Designing a nanobody against a putative colanic acid biosynthesis acetyltransferase

The target was a bacterial protein, a putative colanic acid biosynthesis acetyltransferase, possibly just one domain of it. The site lay near its C-terminal end, across strands, loops and a small helical stretch. All structures and binding effects described here were calculated, and none was measured.

Target sequence: MSSKACLGPRVNCYCIAPVVLGERVVVSQGVHLCTGSHNYNSITFSLYAKPITIESDAWICSEAFVGPGVSVGEGTVIGARAVVIRSQPRWMVCAGNPARPLKARIHPKAVDSHSGDTQI

Starting nanobody: QVQLVESGGGLVQAGGSLRLSCAASGSTSSIYAMGWYRQAPGKQRDFLAVIFSDGRTSYADSVKGRFTISRDNAKNTAYLQMNSLKVEDTAVYYCAAQGEGDDFFAYWGQGTQVTVSS

The two are predicted to dock like this:
Amino acid sequence: MSSKACLGPRVNCYCIAPVVLGERVVVSQGVHLCTGSHNYNSITFSLYAKPITIESDAWICSEAFVGPGVSVGEGTVIGARAVVIRSQPRWMVCAGNPARPLKARIHPKAVDSHSGDTQI
Amino acid sequence: QVQLVESGGGLVQAGGSLRLSCAASGSTSSIYAMGWYRQAPGKQRDFLAVIFSDGRTSYADSVKGRFTISRDNAKNTAYLQMNSLKVEDTAVYYCAAQGEGDDFFAYWGQGTQVTVSS
């Protein structure tokens, strides 16, 4: 994990493949990061574990599930209790089961550069 | 009170290119983001790309590297350049717009058909 990521309490990571968190990533309480299936009985006879990537400035809200091979794009918010089974584009707010991009996010970096904003 | 009109759809051979336009009119000063979605028959409407008022862009993985969204703020127009088209890109393409604070893309065009033949 990046030294600048923030994880909430009781985050569950089932990491038989890498979980990569970018800078300033926030993973909130109760999120489940699941890198894959460990069922070698798949029709390909291989255990598929696929890495999870959560790009910089993304925020995974409370109790969301992130499945194997998912990339959460830079600056994207995953809504609480969302079920993310496909990669999500950057700078969106995504929610639901399955998660889908619902609206454009107002990006904090654009606001941060001109308001004298001090993130506390 | 934003109206969106798509243009530029049509028939194109696989491997070809097409450029879609989306002209916005009405209360356009409130538009924060403009984007493109598509819907093939019998399928859900899929996100493709969005461009923000500050020029940032975001793309669905399925089109990244082949499609480019851009905008002309003076004309209130967004463009989708589609290269290396595949038969699987055949769909109705919709322009969408979102104002600040809207829960969803609140404004939608009527769609333009893109058909990619082999």
């Amino acid at each position: 994990m990046s030294s600048k990521a923030c994880l909430g309490p009781r985050v569950n990571c089932y990491c038989i493949a890498p979980v990569v968190l970018g800078e300033r990533v926030v993973v909130s309480q109760g999120v489940h990061l699941c890198t894959g299936s460990h069922n070698y009985n798949s029709i390909t006879f291989s255990l598929y574990a696929k890495p999870i990537t959560i790009e910089s400035d993304a925020w995974i809200c409370s109790e969301a599930f992130v499945g194997p091979g998912v990339s959460v794009g830079e600056g994207t918010v995953i809504g609480a209790r969302a079920v993310v089974i496909r990669s999500q584009p950057r700078w969106m707010v995504c929610a639901g089961n399955p998660a889908r991009p619902l609206k454009a996010r107002i990006h904090p970096k654009a606001v941060d550069s001109h308001s004298g904003d001090t993130q506390i | 009170q934003v109206q969106l009109v798509e243009s530029g759809g049509g028939l194109v051979q696989a491997g070809g290119s097409l450029r879609l336009s989306c002209a916005a009119s009405g209360s356009t000063s409130s538009i924060y983001a403009m984007g493109w979605y598509r819907q093939a028959p019998g399928k859900q409407r899929d996100f493709l790309a969005v461009i923000f008022s500050d020029g940032r862009t975001s793309y669905a993985d399925s089109v990244k590297g082949r499609f480019t969204i851009s905008r002309d703020n003076a004309k209130n127009t967004a463009y989708l350049q589609m290269n290396s088209l595949k038969v699987e890109d055949t769909a109705v393409y919709y322009c969408a717009a979102q104002g600040e604070g809207d829960d969803f893309f609140a404004y939608w065009g009527q769609g333009t058909q893109v058909t990619v033949s082999s």

Numbering runs sequentially along each chain, without an antibody scheme. Initially, the nanobody's framework met target Pro89, Met92, Arg100 and Pro101, CDR2 mainly faced Arg90 and Trp91, and CDR1 and CDR3 lay along Leu102 to His107. Each design was made from, and compared with, the best so far, called the working design.

1. Tyr32 to Pro in CDR1 with Glu100 to Asn in CDR3 was predicted to strengthen binding. The tyrosine had rested against target Ala104, Arg105 and Ile106 and made backbone hydrogen bonds to that stretch, while the proline kept only Ile106. Position 100 had no lasting contact either way, and binder Val50 gained contact with target Met92. The contacts did not clearly explain the gain. Both edits entered the working design.

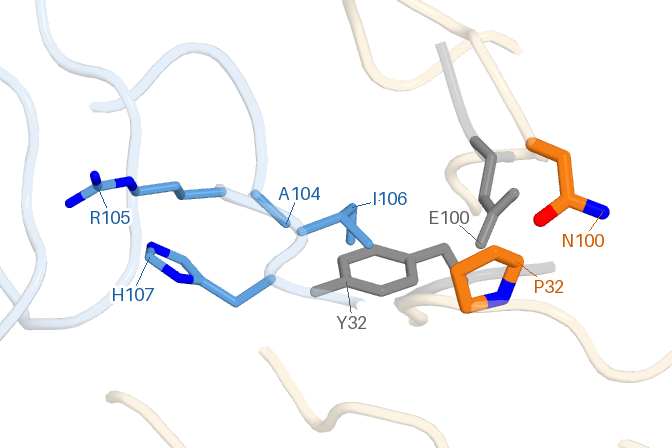
Tyr32 to Pro and Glu100 to Asn beside target Ala104 to His107, with old side chains gray, new ones orange and target residues blue. In every panel, a dashed line is a polar contact in that particular model; some don't hold up in repeat predictions, and the text doesn't count them.

2. Arg56 to Asn in CDR2 with Asp103 to Ser in CDR3 was computed to be strongly unfavorable. The arginine had only grazed target Trp91, but the aspartate had formed a salt bridge with target Lys103, which serine cannot replace. The variant could not be placed reliably, so blaming that lost charge pair remained an inference.

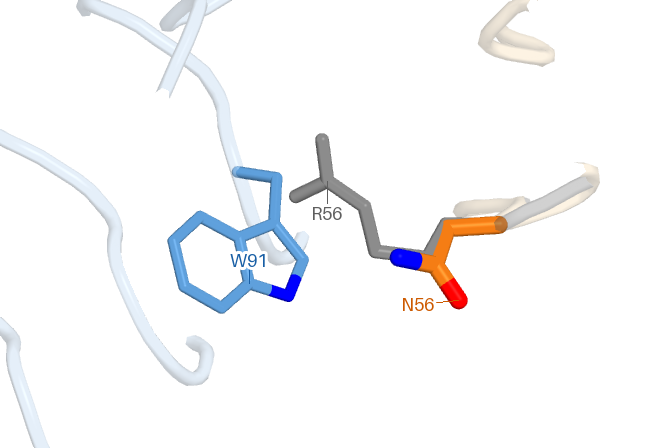
Arg56 to Asn near target Trp91, with the variant laid onto the earlier pose.

3. Thr57 to Ile in CDR2 plus Gly99 to Leu in CDR3 was predicted to stabilize the complex. Position 57 brushed target Arg90 before and after, while the leucine just reached target Ile106, a modest hydrophobic contact that glycine had lacked. Binder Arg56 gained a hydrogen bond to the backbone of target Arg105, and Val50 lost its contact with target Met92. Both edits were kept, their separate effects unknown.

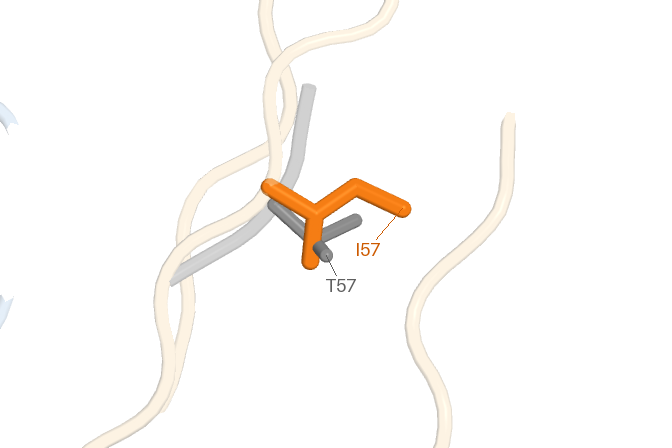
Thr57 to Ile, with no target residue close enough to be drawn.

4. On its own, Gly101 to Ser in CDR3 was computed to be favorable. The glycine had made no consistent contact, whereas the serine's backbone hydrogen-bonded to target Lys103, and binder Asp103 gave up its own backbone bond to that lysine. Serine is less flexible than glycine, so it may have helped set the loop's shape. It was carried forward.

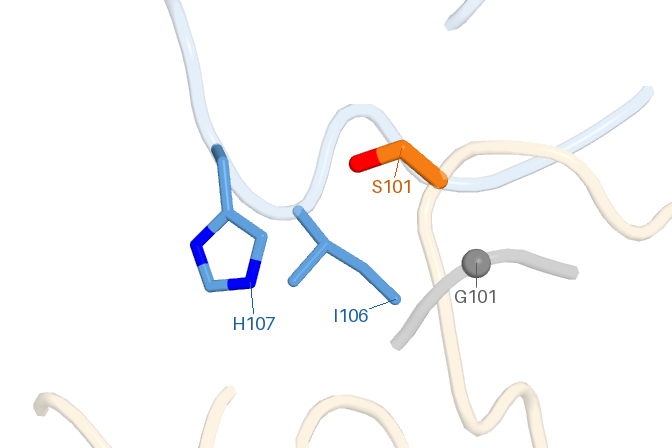
Gly101 to Ser near target Ile106 and His107, with the old binder laid onto the new pose.

5. Ile57 to Tyr, Ser58 to Asn and Asp102 to Ser were together predicted to weaken binding greatly. In CDR2, Asn58 kept the serine's hydrogen bond to the backbone of target Arg90 but not its close packing, and Tyr57 lost the isoleucine's light touch there. In CDR3, Ser102 no longer reached target Lys103. The pose shifted, and binder Ser101 and Phe105 ceded their contacts with that lysine to Gln98 and Asp103.

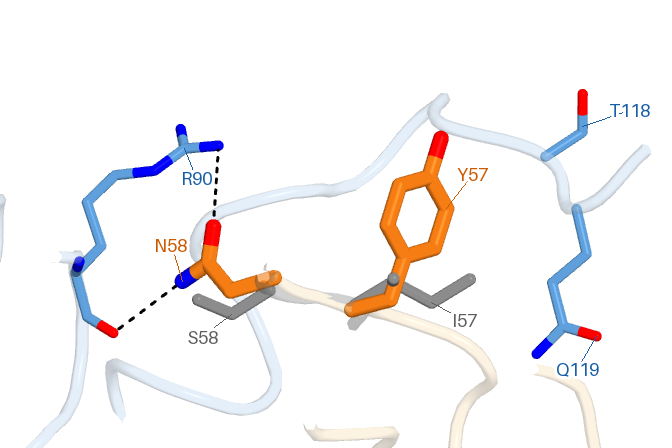
Ser58 to Asn and Ile57 to Tyr with target Arg90, Thr118 and Gln119, the old binder laid onto the new pose.

6. Ala33 to Trp in CDR1 with Gln98 to Glu in CDR3 was predicted to destabilize the complex severely. No dependable pose emerged. The alanine had sat just within reach of target Ala104 and Ile106, perhaps leaving too little room for tryptophan. The glutamine had contacted both and hydrogen-bonded to the Ala104 backbone, and glutamate lacks its hydrogen-donating amide.

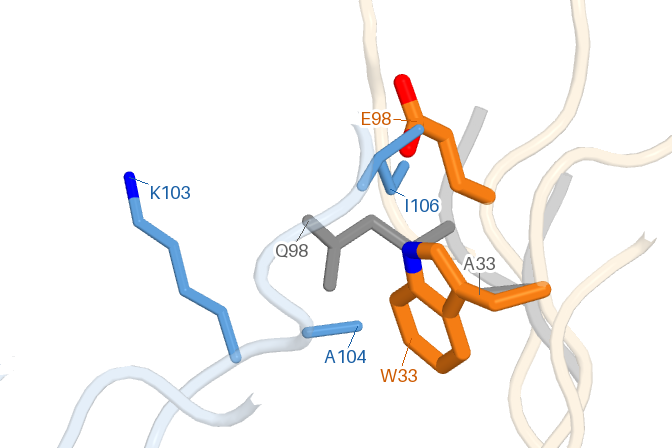
Gln98 to Glu and Ala33 to Trp near target Lys103, Ala104 and Ile106, with the variant laid onto the earlier pose.

7. For Met34 to Arg, Arg56 to Lys and Phe104 to Arg, the prediction was stronger binding. In CDR2, Lys56 stayed against target Trp91 and exchanged Pro108 for Ala110, losing the arginine's hydrogen bonds to the Arg105 and Ile106 backbone. Position 34 in CDR1 had no regular contact either way, and CDR3 positions 104 and 105 both lost contact with target Lys103. These losses left the improvement unexplained. All three edits joined the working design.

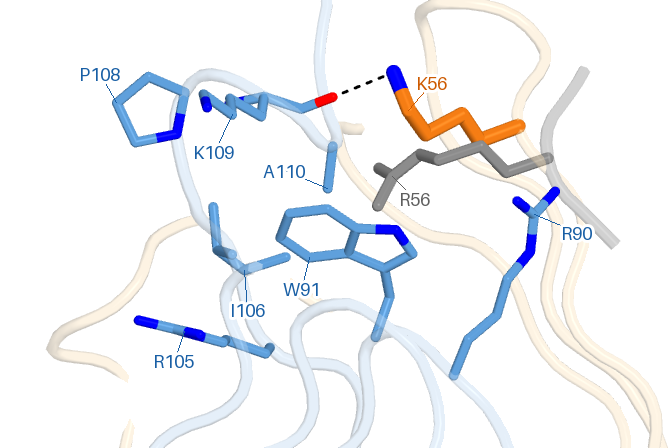
Arg56 to Lys among target Arg90, Trp91, Arg105, Ile106 and Pro108 to Ala110.

8. Phe52 to Thr, Ile57 to Pro and Asp103 to Glu were computed to be highly unfavorable in combination. The binding orientation became uncertain. CDR2's Phe52 had covered target Trp91, Ala104, Ala110 and Val111, a hydrophobic patch probably too wide for threonine. Ile57 had made a backbone hydrogen bond to target Arg90, which proline, lacking an amide hydrogen, might disrupt. The aspartate had only skimmed target Lys103.

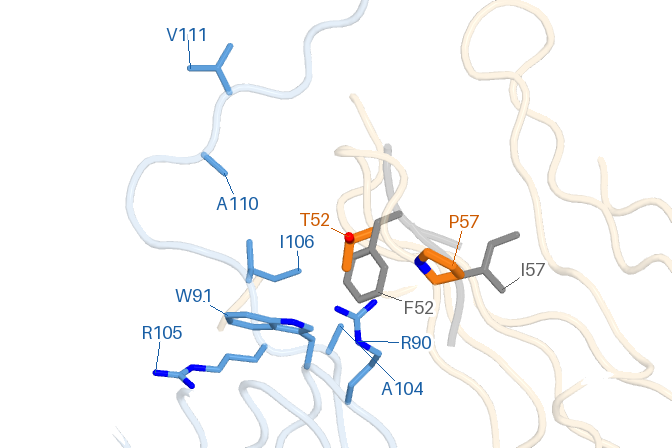
Phe52 to Thr and Ile57 to Pro near target Arg90, Trp91, Ala104, Ala110 and Val111.

9. The single edit Asp54 to Pro in CDR2 was predicted to weaken binding sharply. The aspartate had leaned against target Val111, and the proline held no such contact. The pose moved, and framework Arg45 lost its backbone hydrogen bond to target Arg100. Aspartate often suits tight turns, so proline may have distorted the loop.

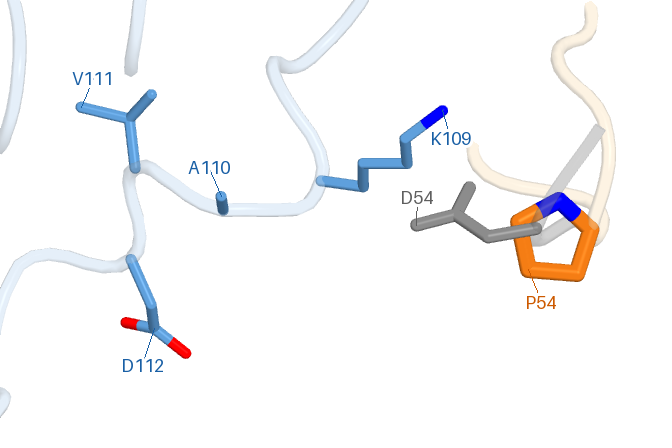
Asp54 to Pro beside target Lys109 to Asp112.

10. Combining Pro32 to Tyr, Phe52 to Leu and Lys56 to Phe was predicted to destabilize the complex greatly. Modelling gave no trustworthy arrangement. The edits replaced the proline's contact with target Ile106, the aromatic ring over the Trp91 patch, and the flexible lysine beside Trp91 and Ala110. All three new residues could make hydrophobic contacts, suggesting that this alone was not enough.

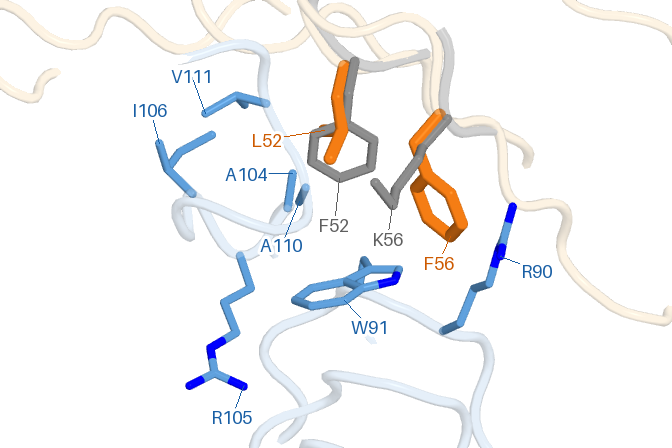
Phe52 to Leu and Lys56 to Phe near target Trp91, Ala104, Ala110 and Val111, with the variant laid onto the earlier pose.

11. Pro32 to Tyr with Arg104 to Trp was computed to be very unfavorable. Again the placement was unreliable. The proline had lain against target Ile106, while the arginine had no persistent partner. The starting nanobody had accommodated Tyr32 and an aromatic residue at 104, so any problem with these rings probably depended on the intervening edits or on tryptophan's bulk.

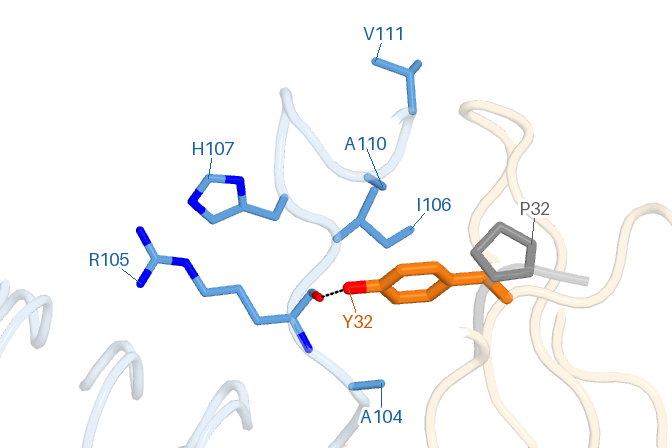
Pro32 to Tyr near target Ala104 to His107, Ala110 and Val111.

12. Ser53 to Thr, Asp54 to Trp and Ser58 to Thr, all in CDR2, were predicted to weaken binding drastically. The complex had no convincing pose. Positions 53 and 54 had bordered target Val111, and Ser58 had hydrogen-bonded to the backbone of target Arg90. Each edit added bulk, so crowding was plausible, even though threonine retains a hydroxyl.

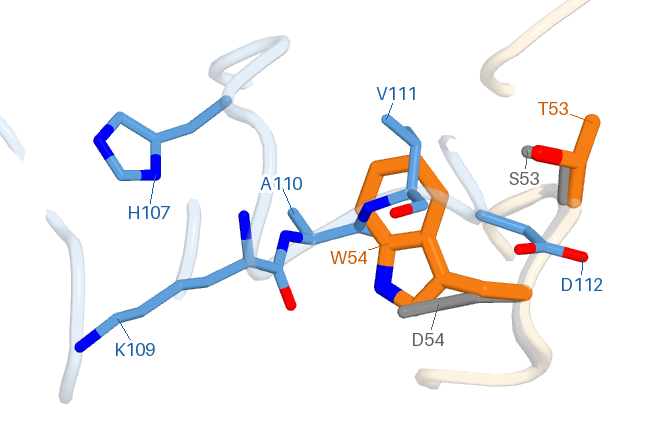
Asp54 to Trp and Ser53 to Thr near target His107 and Lys109 to Asp112, with the variant laid onto the earlier pose.

13. With Ala33 to Ser and Asp54 to Leu, the computed effect was strongly unfavorable. The nanobody's position could not be resolved. Serine added polarity beside target Ala104 and Ile106. Leucine might have suited target Val111, yet it fared poorly here, like proline and tryptophan before it, consistent with Asp54 supporting the loop's shape.

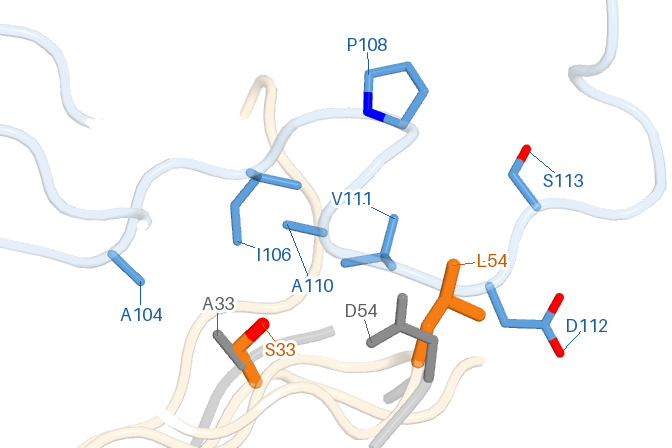
Asp54 to Leu and Ala33 to Ser near target Ala104, Ile106 and Ala110 to Ser113, with the variant laid onto the earlier pose.

14. Val50 to Ile with Ser58 to Ala, both in CDR2, was predicted to destabilize the complex substantially. Isoleucine pressed more closely on target Met92 and Ala104. Alanine still touched target Arg90 but had no hydroxyl for the hydrogen bond to its backbone. The pose shifted, and framework Gln44 and Arg45 lost their hold on target Arg100.

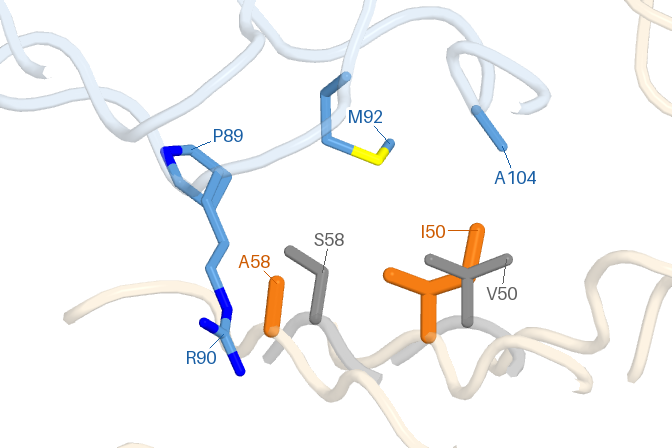
Ser58 to Ala and Val50 to Ile with target Pro89, Arg90, Met92 and Ala104.

15. Lys56 to Arg, Ile57 to Thr and Asn100 to Leu were predicted to weaken binding. Arg56 retained target Trp91 but lost Ala110, and Thr57 preserved the backbone bond to target Arg90. Leu100 made fuller contact with target Ile106 than asparagine had, without yielding a net gain.

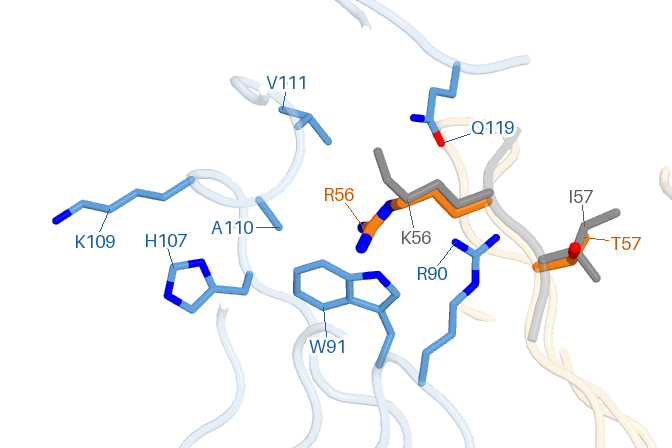
Lys56 to Arg and Ile57 to Thr near target Arg90, Trp91 and Lys109 to Val111.

16. Phe52 to Trp with Ser101 to Thr was computed to be markedly unfavorable. The larger ring kept target Trp91 and Ala104 and hydrogen-bonded to the Arg105 backbone, but lost Ala110 and Val111. Thr101 sat closer against target Ile106, and binder Val50 against target Met92 and Ala104. Those gains apparently did not compensate.

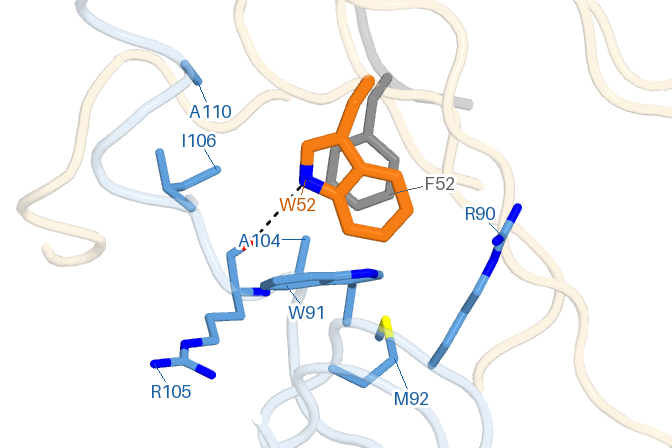
Phe52 to Trp among target Arg90 to Met92, Ala104 to Ile106, and Ala110.

Design 7 was the best overall, with a confidently modelled interface and far stronger predicted binding than the start. It carried the edits Pro32, Arg34, Lys56, Ile57, Leu99, Asn100, Ser101 and Arg104.

Final nanobody: QVQLVESGGGLVQAGGSLRLSCAASGSTSSIPARGWYRQAPGKQRDFLAVIFSDGKISYADSVKGRFTISRDNAKNTAYLQMNSLKVEDTAVYYCAAQLNSDDRFAYWGQGTQVTVSS

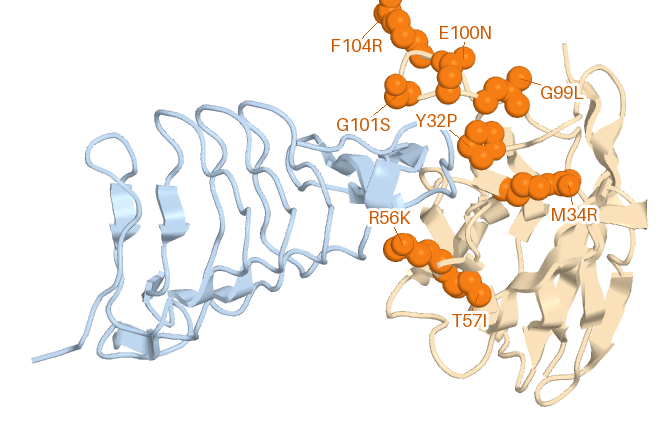
The final complex, with the target pale blue, the binder pale orange and side chains that differ from the start as orange spheres.

For this target, the predictions favored a CDR2 with a phenyl ring at 52 spanning target Trp91, Ala104, Ala110 and Val111, aspartate at 54, and a long, positively charged side chain at 56, with lysine in the best design. Target Arg90 was held by the backbone of Ile57 and the small hydroxyl side chain of Ser58. Gln98 supplied an amide for the target's Ala104 backbone, compact Pro32 met target Ile106, and serine was preferred to glycine at 101. In the unedited framework, Phe47 covered target Pro89, Met92 and Pro101, while Gln44, Arg45 and Asp46 engaged target Arg100, the last through a salt bridge.

The predictions argued against proline at 54 and, less directly because the edits came in groups, against resizing 52, placing large hydrophobic residues at 54, enlarging 33, or replacing Ser58 or Gln98. Extra contacts alone were a poor guide to predicted binding.